# Fitting a nanobody to a plasmid stabilisation system protein

The surface this nanobody covers on its target, a plasmid stabilisation system protein from Capnocytophaga, is mostly helical. One stretch mixes glutamates and an arginine with aliphatic side chains, while the neighbouring stretch is rich in aromatic rings.

The target sequence: MIHRQAEIDLEEIVVYYNKIRENLGFEVYEEIYSYIQEIKSRPFSFRKEIEQVRVCFTKRFHFGIYFLIVEELSKIWIIGAINAKEDPNKLLRRLTIINIPQK

The starting nanobody: EVQLVESGGGVVQPGGSLRLSCAASGFAVRYYFMAWYRQAAGIERELIASITRFGSLEYVDSVKGRFTISRDNSENTMYLQMNSLRAEDTGLYYCARSEGIRLPPDYWGQGTLVTVSS

Folding the sequences together gives this model.
Amino acid sequence: MIHRQAEIDLEEIVVYYNKIRENLGFEVYEEIYSYIQEIKSRPFSFRKEIEQVRVCFTKRFHFGIYFLIVEELSKIWIIGAINAKEDPNKLLRRLTIINIPQK
Amino acid sequence: EVQLVESGGGVVQPGGSLRLSCAASGFAVRYYFMAWYRQAAGIERELIASITRFGSLEYVDSVKGRFTISRDNSENTMYLQMNSLRAEDTGLYYCARSEGIRLPPDYWGQGTLVTVSS
């Protein structure tokens, strides 16, 4: 499942690269989709970045897909897709929006 | 050329069901934000259901629990299953494509008429 703010992140990434070159947004879409499938299949293989939030860094387009594991549902919750070079504090601000309980 | 062709509209009694189809050509539906709009007489088109390229679904409150959007990427077709139809659901139903969740549609179908008679 994908949080509304993460949905906006992902959609804006695709739109951004489509403005640069027509097919580039499709390529970034395919990379995002592939990494989301990897997260779904092996969620615990990705490191924690802050508290319980884990990150999967994409190889070609250089952004982090941030997620939580919802153990009660055996599901992942994608909470953000953030370019780490763009704004290092964006993840912290996202955490206040989604109200993840700290211990 | 980009085309969207709706089908499946018709006349149905209140409480009935219809399934609308939107056949797309000239592009792959999986790469785009896809949506259903409806237009009742004297009212502007309203967005009622959408599906993002990542598979997330959104509905306007008036159709939640009654309508289901889906897509079949292998058939390049989007669907709207409409259950528990009401008189206020009467109108023209359009499928639309957009480049993204916050962008206006860039292509529309011609619409299919749904009439809920009571």

None of these binders has been made or tested, so every structure and binding effect here is a prediction. Residues are numbered sequentially along each chain, not by an antibody scheme. Each variant is compared with the parent sequence, meaning the best design so far.

## CDR2, CDR3 and the target's glutamates

The binder's T52, in CDR2, hydrogen-bonds to target E7, while R102, in CDR3, rests against target I8. Does T52->H/R102->Y bind less well than the parent sequence? Yes, far less well in the prediction, with no reliable placement on the target. This variant cannot separate the mutations' effects.

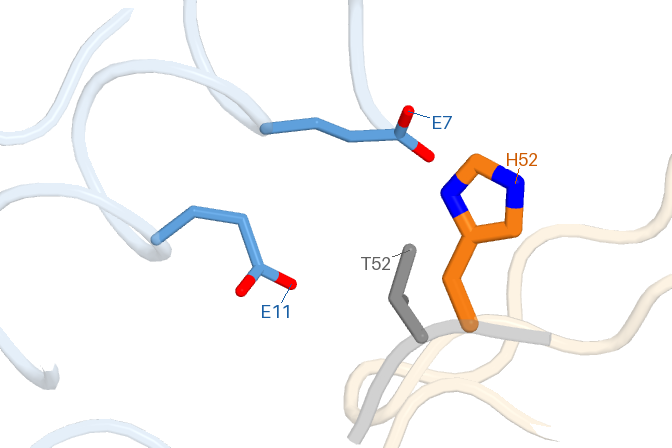
T52->H beside target E7 and E11, with the old side chain gray, the new one orange and target residues blue. In every panel, a dashed line is a polar contact in that particular model; some don't hold up in repeat predictions, and the text doesn't count them.

In CDR2, R53 forms a salt bridge with target E11, lies against V14 and Y29, and makes a backbone hydrogen bond with Y29. Does R53->H make the binder stick better? No, predicted binding is much worse, and no clear binding mode emerges. Histidine probably lacks the reach to span these residues.

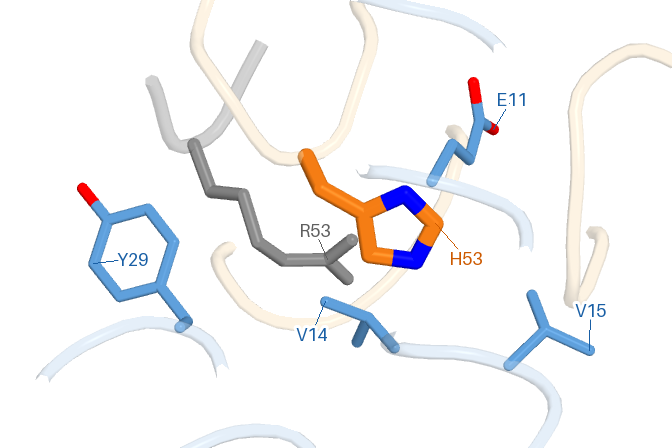
R53->H with target E11, V14, V15 and Y29.

Does R102->S, which removes the long CDR3 side chain touching target I8, damage the interface? No, it is predicted to benefit binding, and it joins the parent sequence. S102 hydrogen-bonds to target E11 through backbone and side chain, and the binder's I101 adds a backbone bond there. Binder R53 gives up its E11 contacts, while F54 trades target V14 for I2 and Y33. The small serine may let CDR3 settle around the carboxylate.

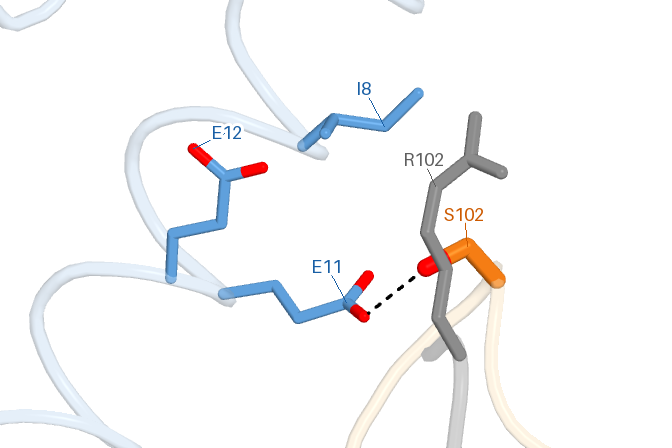
R102->S with target I8, E11 and E12.

The binder's F54, in CDR2, now sits among target I2, L10, Y29, I32, Y33 and I36, while S102 holds target E11. Does F54->D/S102->N weaken binding? Yes, predicted binding falls sharply, and the complex becomes uncertain. Burying a carboxylate in that hydrophobic patch is probably costly, though the asparagine may contribute.

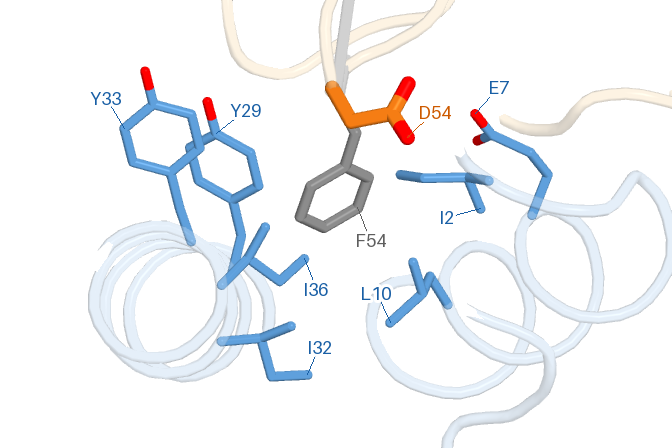
F54->D, laid onto the earlier design's pose, with target I2, E7, L10, Y29, I32, Y33 and I36.

Does T52->H alone, replacing the binder's hydrogen-bonding threonine beside target E7, improve the grip? No, modelled binding is far worse, again without a dependable pose. The ring may be too bulky for a spot that suits a small hydroxyl.

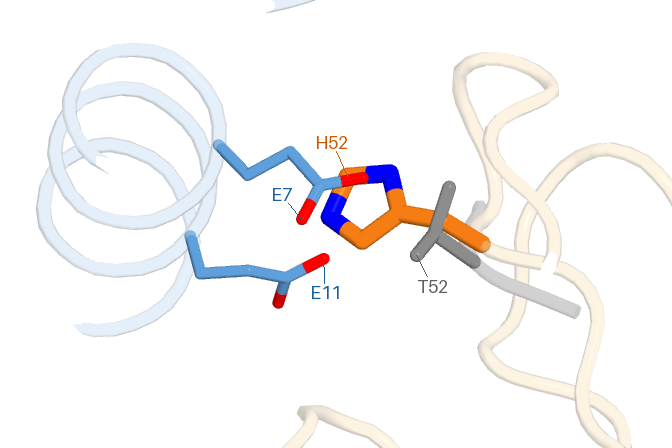
T52->H with target E7 and E11.

In the parent sequence, CDR3's L103 leans on target E11. Does L103->D harm the interface? Yes, binding is expected to suffer. The aspartate finds no lasting partner, and binder S102 loses its hydrogen bonds to E11. Repulsion between the carboxylates is a plausible cause.

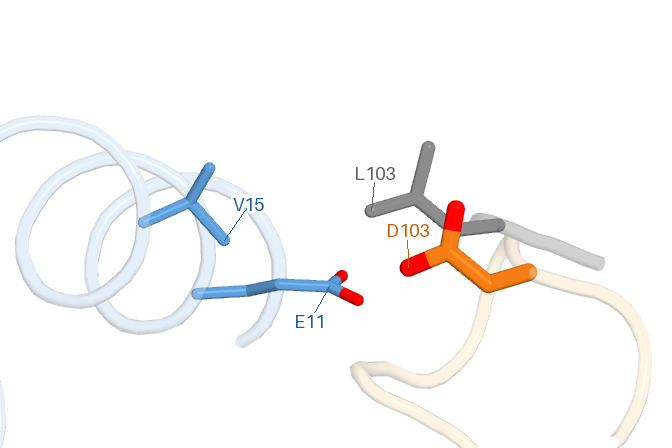
L103->D with target E11 and V15.

Nearby in CDR3, G100 only grazes target E11. Does G100->R bind less well? Yes, it is predicted to be far weaker, with no settled position on the target. Contacts do not explain this, but the loop may need glycine's small size or backbone freedom.

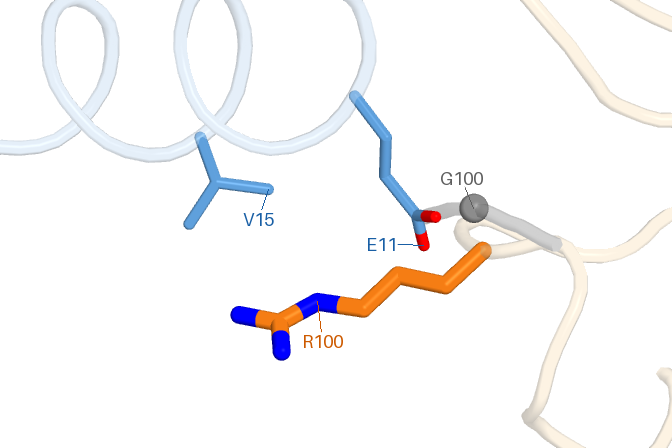
G100->R with target E11 and V15.

## CDR1 and the aromatic patch

The binder's Y31 lies across target F26, Y29 and E30, and hydrogen-bonds to E30. Does Y31->I make it stick better? No, computed binding is much worse, and no convincing complex forms. Isoleucine is hydrophobic but has neither the flat ring nor the hydroxyl, and either could matter.

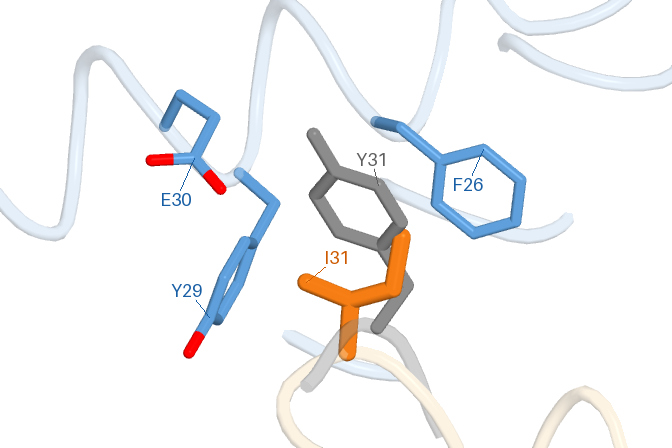
Y31->I with target F26, Y29 and E30.

Binder Y32 touches target F26, and binder R53 still meets target V14 and Y29. Does Y32->I/R53->Y damage the interface? Yes, predicted binding suffers badly, leaving the pose unresolved. Lost aromatic packing or crowding by the new tyrosine could be responsible.

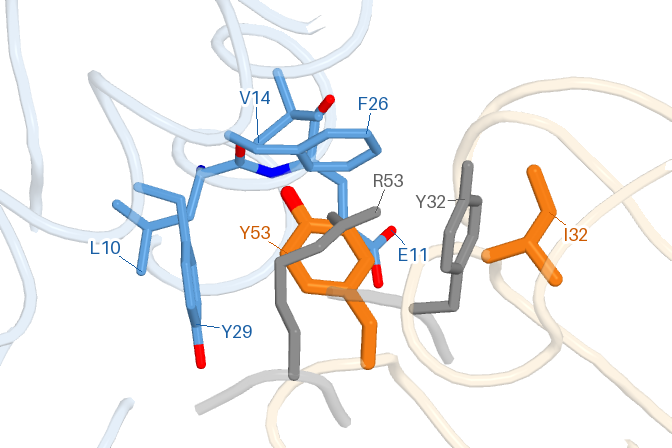
Y32->I/R53->Y with target L10, E11, V14, F26 and Y29.

## The loops along the target's charged helix

Does L103->S, replacing the binder leucine that rests on target E11, weaken binding? No, the variant is predicted to bind better and becomes the parent sequence. S103 hydrogen-bonds to E11, and binder E99 gains contact with target V15. A small hydroxyl probably suits the carboxylate better than a greasy or negatively charged side chain.

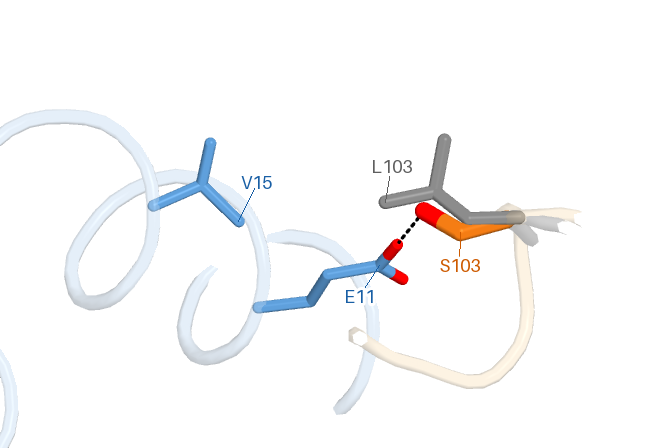
L103->S with target E11 and V15.

CDR2's L57 has no stable contact with the target, whereas CDR3's I101 touches target R4 and bonds to E11 through its backbone. Does L57->I/I101->Y tighten the hold? Yes, it improves predicted binding, and both mutations are carried forward. Y101 keeps the backbone bond and spreads across target R4, E7 and I8, while binder I57 stays unengaged. The broader ring offers a plausible explanation, but neither mutation is tried alone.

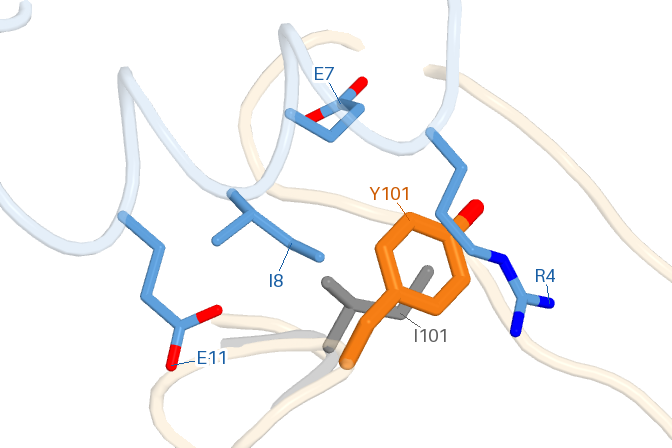
I101->Y with target R4, E7, I8 and E11.

With binder Y101 covering target R4, E7 and I8, and S102 bonded to target E11, does restoring the original residues through Y101->I/S102->R hurt? Yes, modelled binding suffers greatly. R102 reaches target I8 and forms a salt bridge with E12, and the backbone bonds to E11 survive. However, I101 packs only against target E7, and binder E58 loses its salt bridge to target R4. The new charge pair apparently cannot repay these losses and the missing serine hydroxyl.

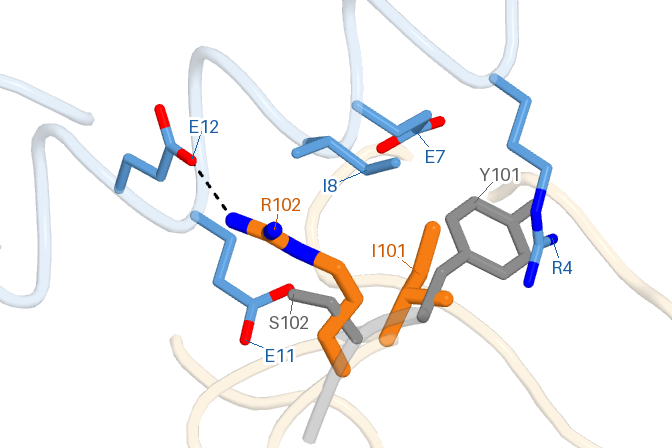
Y101->I/S102->R with target R4, E7, I8, E11 and E12.

Does Y101->H, a smaller ring in place of the tyrosine on target R4, E7 and I8, bind less well? Yes, far less well by prediction. Histidine retains only the R4 contact and the backbone bond to target E11. Binder S102 loses its backbone bond to E11, and S103 its hydrogen bond, suggesting that tyrosine helps position the whole loop.

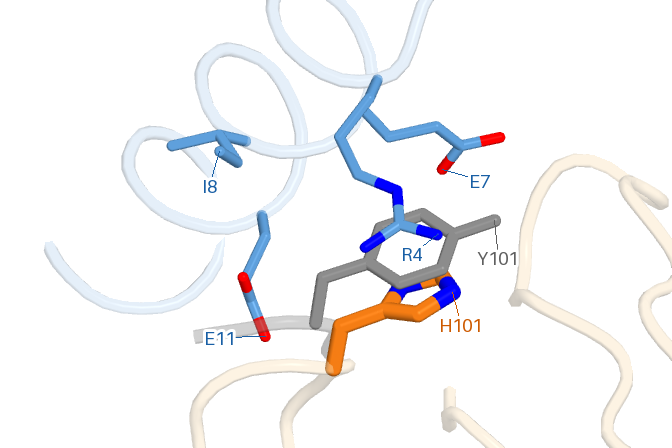
Y101->H with target R4, E7, I8 and E11.

Binder R53 lies against target V14 and Y29, with a backbone bond to Y29 but no salt bridge. Does R53->L stick better to these hydrophobic neighbours? No, predicted binding is much worse, with no trustworthy pose. Since histidine and the tyrosine-containing variant also fare poorly, arginine's long, flexible shape may be what fits.

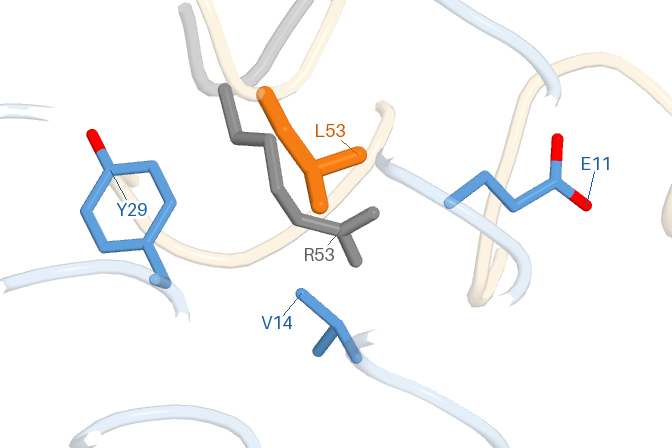
R53->L with target E11, V14 and Y29.

The binder's S103 hydrogen-bonds to target E11. Does S103->N disturb the interface? Yes, binding is expected to drop steeply. Asparagine makes no persistent contact, and binder S102 loses its backbone bond to E11. An amide can donate hydrogen bonds too, so size and geometry probably matter beyond polarity.

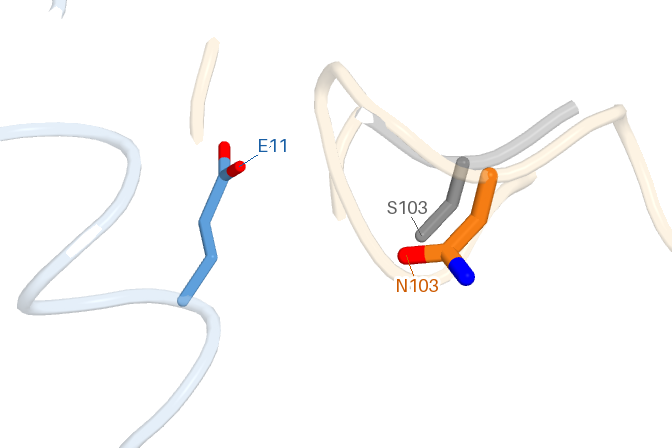
S103->N with target E11.

CDR2's S56 hydrogen-bonds to target E7, and binder Y101 covers target R4, E7 and I8. Does S56->R/Y101->R bind less well? Yes, computed binding is far weaker. R56 touches target R4 and E7 and bonds to the backbone of I2, while R101 forms a salt bridge with E7. Both arginines, however, sit near the positive R4. Binder R53 regains its salt bridge to target E11, which F54 now also touches, but binder Y32 leaves target F26, T52 loses its bond to target E7, and F54 leaves target I2. Repulsion and rearrangement probably outweigh the gains.

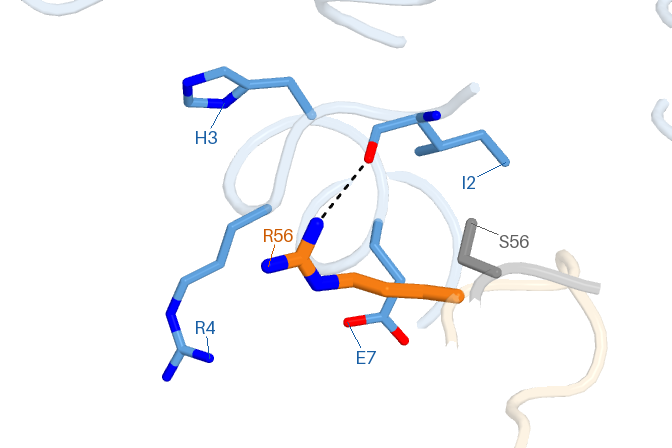
S56->R with target I2, H3, R4 and E7.

## The whole interface

The best design carries L57->I/I101->Y/R102->S/L103->S. It is predicted to bind far better than the start, with a confidently modelled interface.

Its sequence: EVQLVESGGGVVQPGGSLRLSCAASGFAVRYYFMAWYRQAAGIERELIASITRFGSIEYVDSVKGRFTISRDNSENTMYLQMNSLRAEDTGLYYCARSEGYSSPPDYWGQGTLVTVSS

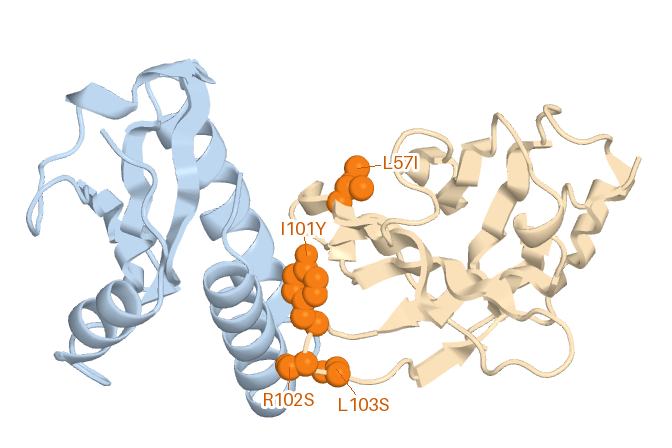
The final complex, with the target pale blue, the binder pale orange and side chains that differ from the start as orange spheres.

The predictions favor aromatic residues against the target's hydrophobic surface: binder Y31 and Y32 by target F26, and binder F54 in the patch around target L10, Y29 and Y33. They favor keeping the binder's long R53 alongside, and the small hydroxyls of T52 and S56 facing target E7. Modelled salt bridges also join binder R30 to target E30 and binder E58 to target R4, though neither position is mutated.

In CDR3, the predictions favor glycine at 100, tyrosine at 101 across target R4, E7 and I8, and serines at 102 and 103, so that backbone and hydroxyl groups gather around target E11. They disfavor shrinking the aromatic residues, enlarging the small ones, placing an acid beside E11, or adding arginines near R4, even when a new salt bridge appears.